# A minibinder for an Acetatifactor N-acetyltransferase domain

The target was an N-acetyltransferase domain-containing protein from Acetatifactor. Its binding site spanned a helix, several strands and adjoining loops, mixing hydrophobic and acidic side chains. Every structure and binding effect described here was computed, and experiments would be needed to confirm them.

Target sequence: MTLCSSDRLTVRRMKLSDLDELYSLISNPEVMRYIEPPYSHAHTEKFLREAGLSEPPLIYAVDKKEGLQNNACTVSAESRFIGYVIYHSYNQDGIEIGWLLKPEEWHKGYAGELTGMLLDMAAGSAAYAVIECSPQQEITRRIALKSGFVYSGMTDGCEVFVKRFDGI

Starting binder, 71 residues: GRTPASDRLARAIRGRIQSLKRRTRSQFQRMLLPRANSELLAIVADDRAPDHLERLQAHARAFARLVRSNF

Modelled complex:
């Protein structure tokens, strides 16, 4: 089930069949460098079931819409898992957002695109959005600032960025 | 509705959430706490419900299971 989409990306509910792709992502030390130790397969399955398959979900899968496959005048779209987004309630009135993408998908504007998509959706249901990241996550900070978030202090070793929807 | 017993339980759950926030470094573990807090606050706000204490007790049991499994 699709949460939102763009020309290039689909944000959808996780499925149990995403386990191998999710494991490939969060067992990768490069991906997890500034976050936490890479996950084992057992830990990944627990994460998928409790964060991805829970109701409501805390994370959603991200698929890339691939180019068309030409086969004797047949054109079809293909989708490929490239990571996940964080999207869940934060305190009473807020939504926390975030993302984690495969390294080969970095630096293509996807994180900024996902941030905009999630903000558009959050603006319809929440008073504000929050991004939390460690101080070492410089790219995340830059995307948050570019997306109109304002630095709002530290909580438990993480920088907190807030964007309110009740102003302009 | 709200009673001294329900107030004590709500404070205990909130205190436990805050204690876990201070000790947690895992992104997965940190995701679980805001939702538990939001659910707690919703129950606390509905302070005239005839089953107010029962809802808090159910939330406390669910939160204890979540902690045992993930912390």
């Amino acid at each position: 089930m699709t949460l939102c989409s763009s020309d290039r990306l689909t944000v959808r509910r996780m499925k149990l069949s995403d386990l191998d792709e999710l494991y490939s992502l969060i067992s990768n030390p490069e991906v997890m460098r500034y976050i936490e130790p890479p996950y084992s397969h057992a830990h990944t399955e627990k994460f998928l079931r409790e964060a991805g398959l829970s109701e409501p979900p805390l994370i959603y899968a991200v698929d890339k819409k691939e180019g068309l496959q030409n086969n004797a005048c047949t054109v079809s779209a293909e989708s490929r898992f490239i990571g996940y987004v964080i999207y869940h309630s934060y305190n009473q009135d807020g939504i926390e957002i975030g993302w984690l993408l495969k390294p080969e998908e970095w630096h293509k504007g996807y994180a900024g695109e996902l941030t905009g998509m999630l903000l558009d959706m959050a603006a319809g249901s929440a008073a504000y959005a929050v991004i939390e990241c460690s101080p070492q996550q410089e790219i995340t900070r830059r995307i948050a600032l570019k997306s109109g978030f304002v630095y709002s202090g530290m909580t438990d070793g993480c920088e907190v960025f807030v964007k309110r929807f009740d102003g302009i | 509705g709200r009673t001294p017993a329900s107030d004590r339980l709500a404070r205990a759950i909130r205190g436990r959430i805050q204690s876990l926030k201070r000790r947690t470094r895992s992104q997965f573990q940190r995701m679980l706490l805001p939702r538990a807090n939001s659910e707690l606050l919703a129950i606390v706000a509905d302070d005239r419900a005839p089953d107010h204490l029962e809802r808090l007790q159910a939330h406390a049991r669910a939160f204890a299971r979540l902690v045992r499994s993930n912390f």

Helix 2 of the binder supplied most of the starting interface. Its Phe28 lay against the target's helix around Phe47, while its Met31 nestled against target Phe47, Ile59 and Ile86. Each mutant was built from, and compared with, the best design so far.

## Helix 2 and the end of helix 1

The p.Asn37Leu mutant was predicted to bind about as well as the starting design. Both side chains only grazed target Asn91, so the added hydrophobic surface apparently found little to cover.

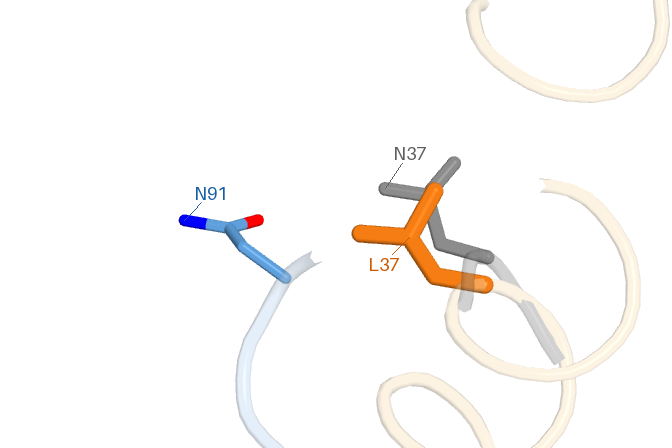
The p.Asn37Leu mutation beside target Asn91, with the old side chain gray, the new one orange and target residues blue. In every panel, a dashed line is a polar contact in that particular model; the text goes by what most predictions agree on, which may be fewer bonds.

For p.Arg22Lys, the predicted effect on binding was negligible. Arginine had brushed target Asp156, and lysine rested against it more fully, preserving the positive charge without forming a salt bridge.

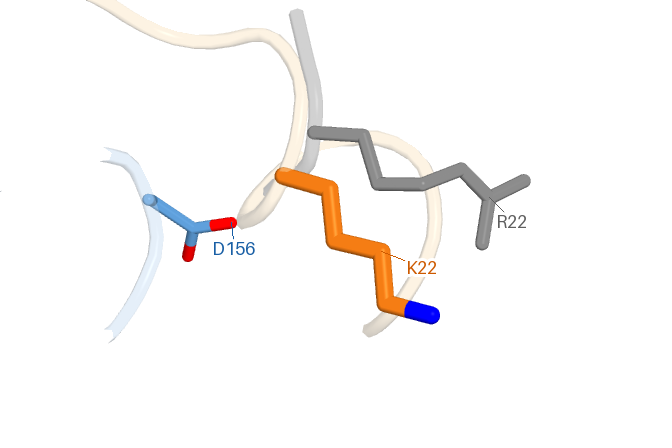
The p.Arg22Lys mutation near target Asp156.

Once p.Arg30Lys was introduced, the modelled interaction stayed much the same. Arginine's salt bridge to target Glu132 disappeared, and lysine only skimmed target Asp156 and Cys158. Binder Phe28 gained contact with target His43, possibly offsetting the loss.

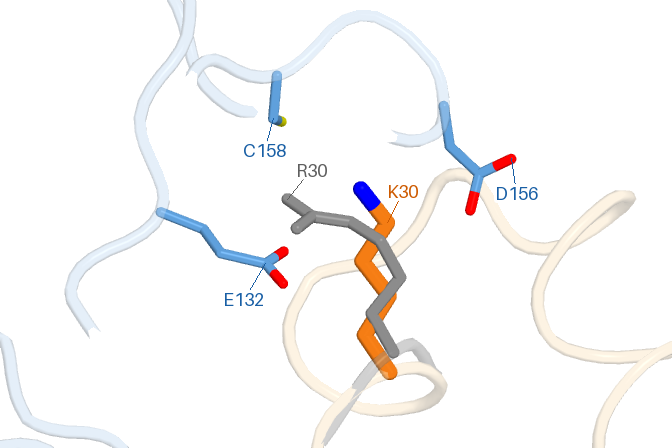
The p.Arg30Lys mutation with target Glu132, Asp156 and Cys158.

Weaker binding was computed for p.Leu32Pro. Leucine had scarcely reached target Leu58, yet the mutant could not be placed reliably. Proline lacks a backbone amide hydrogen and may have distorted helix 2 between its contact residues.

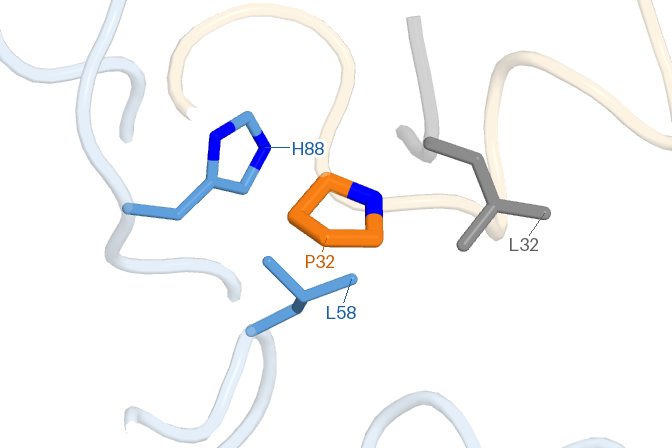
The p.Leu32Pro mutant laid onto the earlier design's pose, with target Leu58 and His88.

Swapped into the binder, p.Arg35Lys left predicted binding essentially unchanged. Lysine lost arginine's hydrogen bond to the backbone of target Pro56 but still lay against target Leu58, suggesting that this bond was dispensable.

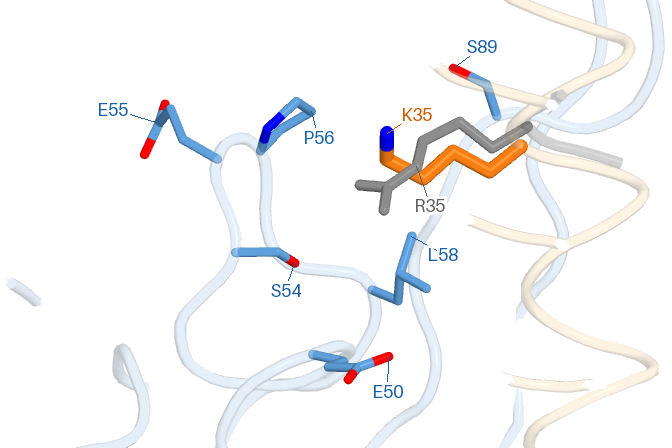
The p.Arg35Lys mutation near target Ser54, Pro56 and Leu58.

## The loop before helix 2 and other contact points

The combination p.Ser26Ala + p.Leu41Ile + p.Asn70Tyr brought a predicted loss of affinity. Originally, binder Ser26 and Asn70 had hydrogen-bonded to target Glu36 and Glu50, respectively, and binder Leu41 had touched target Gln92. The mutant's placement was uncertain, and no single mutation could be blamed.

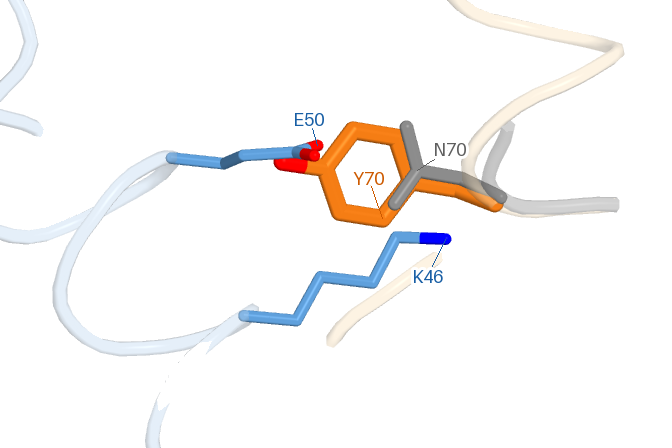
The p.Asn70Tyr mutation laid onto the earlier design's pose, with target Lys46 and Glu50.

The p.Ser26Lys mutant was predicted to be a weaker binder. Lysine might seem a natural partner for target Glu36, which serine had hydrogen-bonded, but no dependable complex emerged. Serine often caps the start of a helix, a role lysine may have filled poorly.

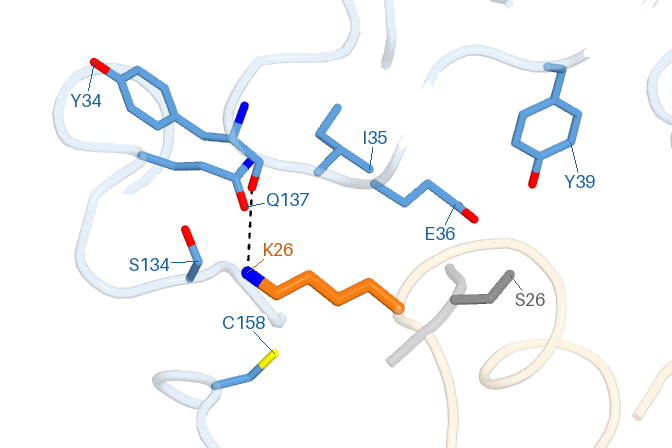
The p.Ser26Lys mutation near target Ile35, Glu36 and Tyr39.

The predicted effect of p.Arg25Ile was unfavorable. Arginine had made no lasting target contact, and the mutant's binding mode was unresolved, so contacts offered no explanation. Perhaps branched, hydrophobic isoleucine suited a loop near acidic target residues less well.

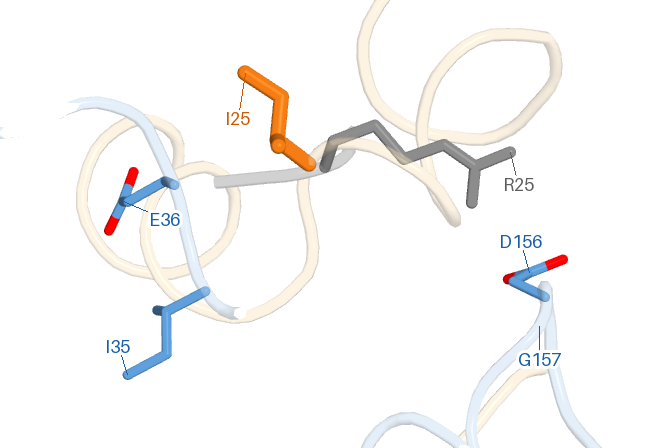
The p.Arg25Ile mutation with target Glu36, Asp156 and Gly157.

With p.Gln27Ile + p.Phe28Tyr + p.Ser69Gln introduced, the modelled interaction weakened. Binder Gln27 had met target Ile35 and Glu36, Phe28 had covered the target's helix, and Ser69 had made a backbone hydrogen bond with target Lys46. Without a trustworthy structure or separate mutants, the cause remained open. The starting design was still the best design so far.

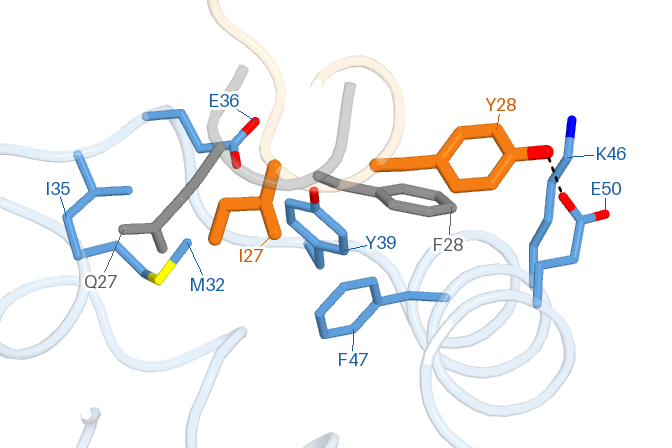
The p.Gln27Ile and p.Phe28Tyr mutations with target Ile35, Glu36, Phe47 and Glu50.

## Helix 2 along the target's strands and loops

Much tighter binding was computed for p.Pro34Arg. Like proline, arginine lay against target His88 and Tyr90, but it also reached target Glu96 and Glu132 to form salt bridges. Binder Met31 lost contact with target Phe47. Charge pairing and the removal of a proline from the helix could both have helped. This mutant became the best design so far.

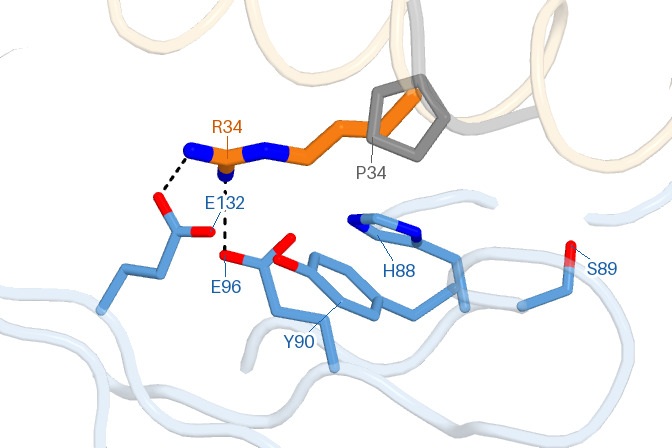
The p.Pro34Arg mutation with target His88, Tyr90, Glu96 and Glu132.

Placed in that design, p.Leu41Val impaired predicted binding. Leucine had spanned target Asn91 and Gln92, whereas valine retained only Gln92, probably because it was too short to cover the loop.

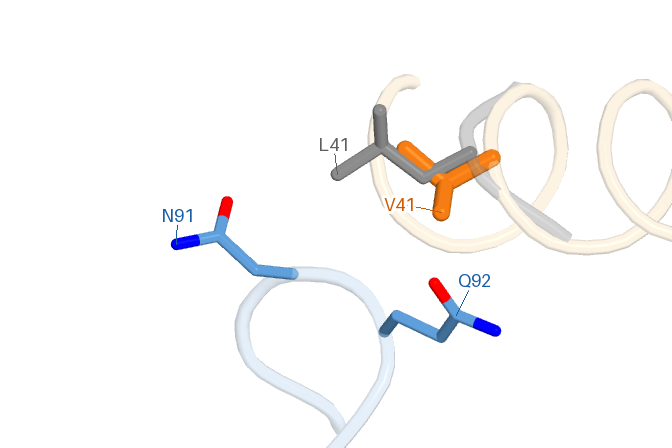
The p.Leu41Val mutation beside target Asn91 and Gln92.

The p.Arg35Gly mutation caused a large predicted loss of affinity. Arginine had hydrogen-bonded to target Ser54 and the Pro56 backbone while resting on target Leu58. The mutant had no reliable placement, but glycine offers no side chain for these contacts and may also have loosened the helix.

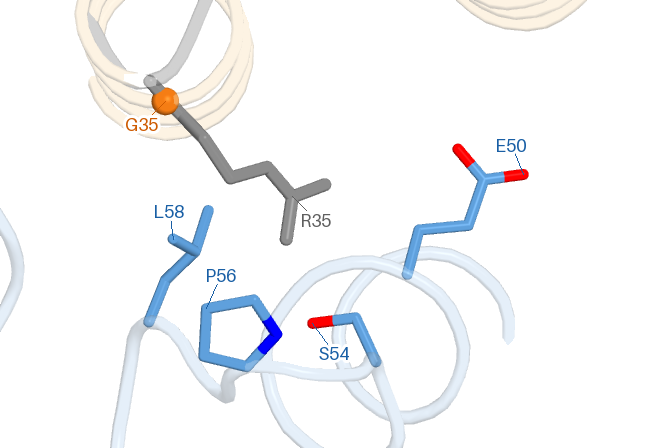
The p.Arg35Gly mutation with target Ser54, Pro56 and Leu58.

The p.Arg35Trp mutant was predicted to be weaker than the best design so far. Tryptophan kept the contact with target Leu58 but lost the hydrogen bonds. Binder Arg34 stopped packing against target His88, and new contacts, including a salt bridge from binder Lys21 to target Asp156, did not compensate. Since lysine had been tolerated, the ring's bulk or lack of charge may have been responsible.

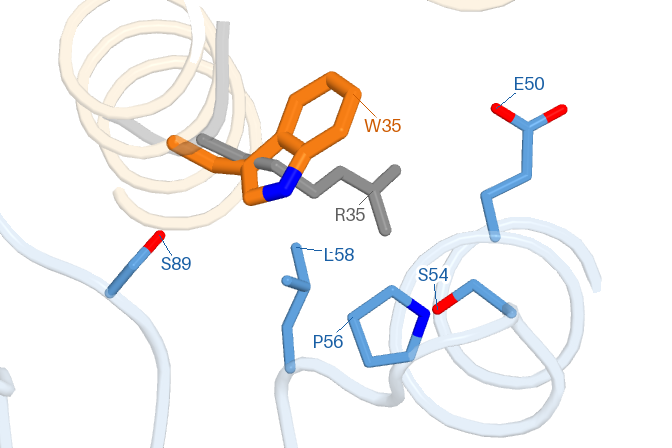
The p.Arg35Trp mutation with target Ser54, Pro56 and Leu58.

Tried again, now alongside binder Arg34, p.Asn37Leu was favorable for predicted binding and was kept. Asparagine had hydrogen-bonded to target Asn91 in this background, while leucine merely brushed it, so contacts did not explain the gain. Leucine's stronger preference for helices may have mattered more once the nearby proline was gone.

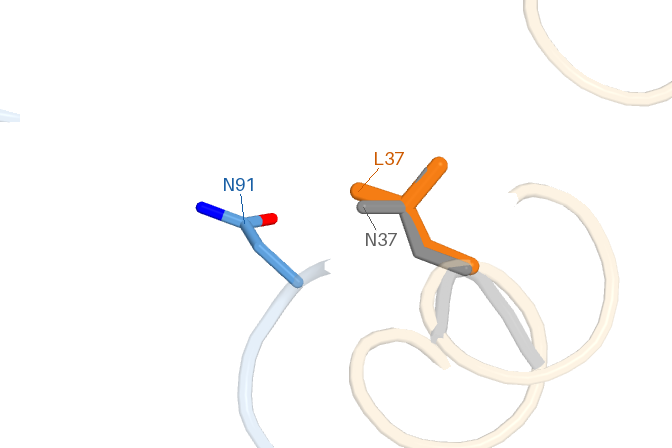
The p.Asn37Leu mutation beside target Asn91.

## Helix 1

Once p.Lys21Leu was added, the modelled interaction strengthened, and the mutation was carried forward. Both side chains only skirted target Asp156, so the benefit was probably indirect. Binder Arg25 gained a hydrogen bond to that aspartate's backbone, and binder Arg30 a salt bridge to its side chain. Binder Arg34 gave up target Glu96 and hydrogen-bonded to target Tyr90.

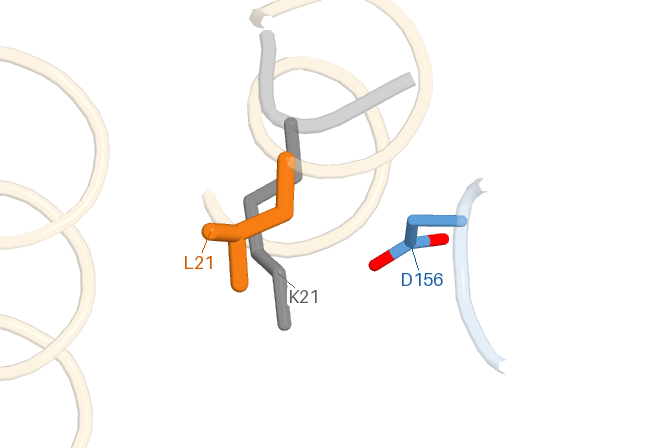
The p.Lys21Leu mutation near target Asp156.

Essentially unaltered binding was computed for p.Ser19Arg, which was set aside. Neither side chain engaged the target consistently, so the extra charge seemingly had no partner.

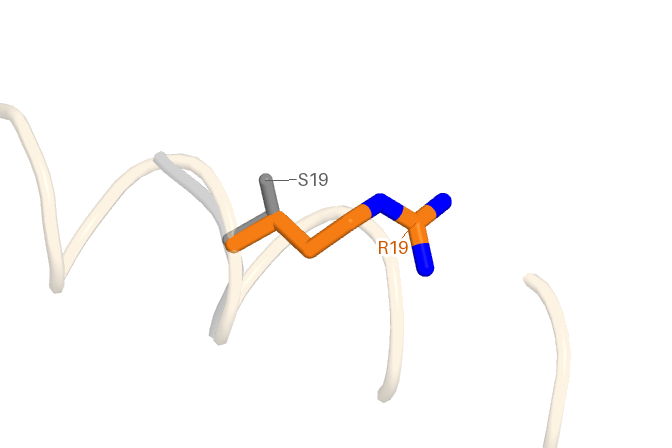
The p.Ser19Arg mutation, with no target residue close enough to draw.

## Helices 2 and 3

Swapped into the best design so far, p.Arg34Glu + p.Arg35Thr + p.Leu37Val hardly altered predicted binding and was not retained. Binder Glu34 still touched target Tyr90 but faced like charges at target Glu96 and Glu132. Binder Thr35 lost arginine's hydrogen bonds while packing against target Leu58 and His88, and Val37, like leucine, grazed target Asn91.

New contacts from binder Met31 to target His88, and from binder Ser38 to target Ser89 and Asn91, may have compensated. Neither arginine appeared indispensable in this combination, which suggested that proline's removal had contributed to the earlier gain at position 34.

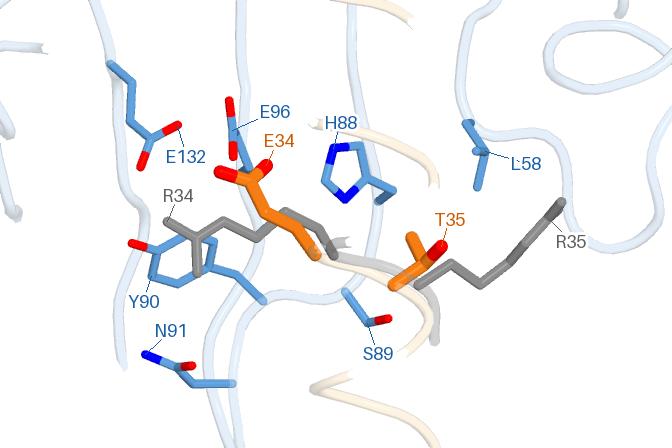
The p.Arg34Glu and p.Arg35Thr mutations with target Leu58, His88, Tyr90, Glu96 and Glu132.

The p.Phe28His + p.His52Tyr + p.Leu53Glu mutant showed a predicted gain in affinity and was kept. Like phenylalanine, binder His28 packed against target Tyr39, Lys46 and Phe47. It lost target Ala51 but hydrogen-bonded to target His43 and Glu50, with a backbone bond to Tyr39. Binder Leu32 and Arg35 gained packing against target Glu50 and Pro56, respectively, while binder Ser26 lost its bond to target Glu36.

Binder positions 52 and 53 made no persistent target contact before or after. Histidine's polar ring plausibly suited its partly polar surroundings, but the mutations were never separated, so none could take sole credit.

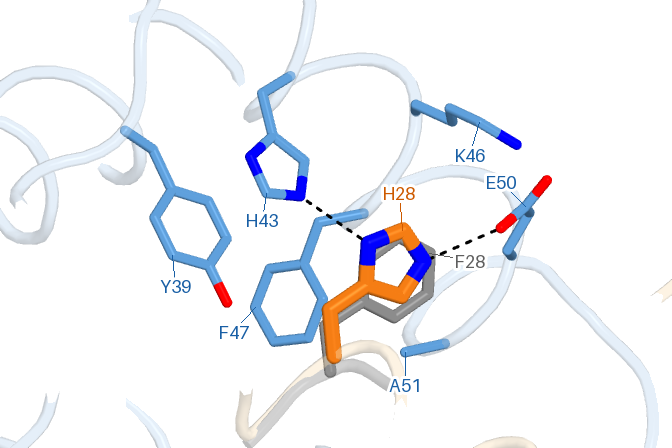
The p.Phe28His mutation with target Tyr39, His43, Lys46, Phe47 and Glu50.

## What the target wants from a binder

The best design overall carried p.Lys21Leu + p.Phe28His + p.Pro34Arg + p.Asn37Leu + p.His52Tyr + p.Leu53Glu. It was predicted to bind far better than the starting design, through a confidently modelled interface.

Final binder: GRTPASDRLARAIRGRIQSLLRRTRSQHQRMLLRRALSELLAIVADDRAPDYEERLQAHARAFARLVRSNF

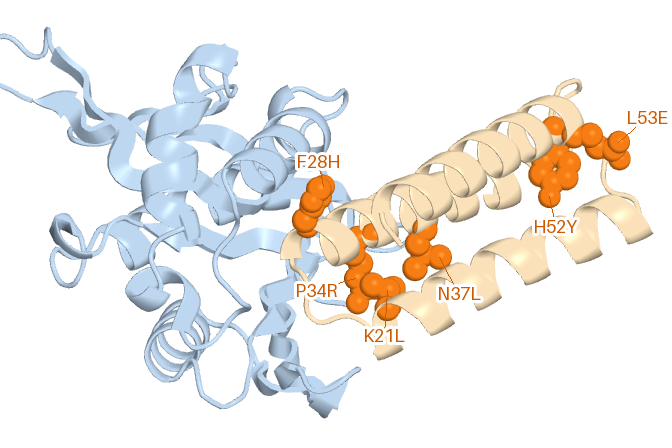
The final complex, with the target pale blue, the binder pale orange and side chains that differ from the start as orange spheres.

The predictions favored an uninterrupted helix 2 carrying the interface. Binder position 28 held a ring against target Phe47, with histidine adding polar contacts, while Met31, never varied, covered the hydrophobic patch around target Ile59 and Ile86. Arginine at binder position 34 combined packing on target His88 and Tyr90 with a salt bridge to Glu132. Position 35 accepted arginine or lysine over target Leu58, and threonine in one combination.

At the margins, the models preferred leucine at binder position 41 for its apparent reach, at 21, and at 37 once Arg34 was present. Binder Arg25 and Arg30 complemented the acidic surface around target Asp156.

The predictions argued against proline at binder positions 32 and 34, glycine or tryptophan at 35, valine at 41, and isoleucine at 25 or lysine at 26 in the loop leading into helix 2.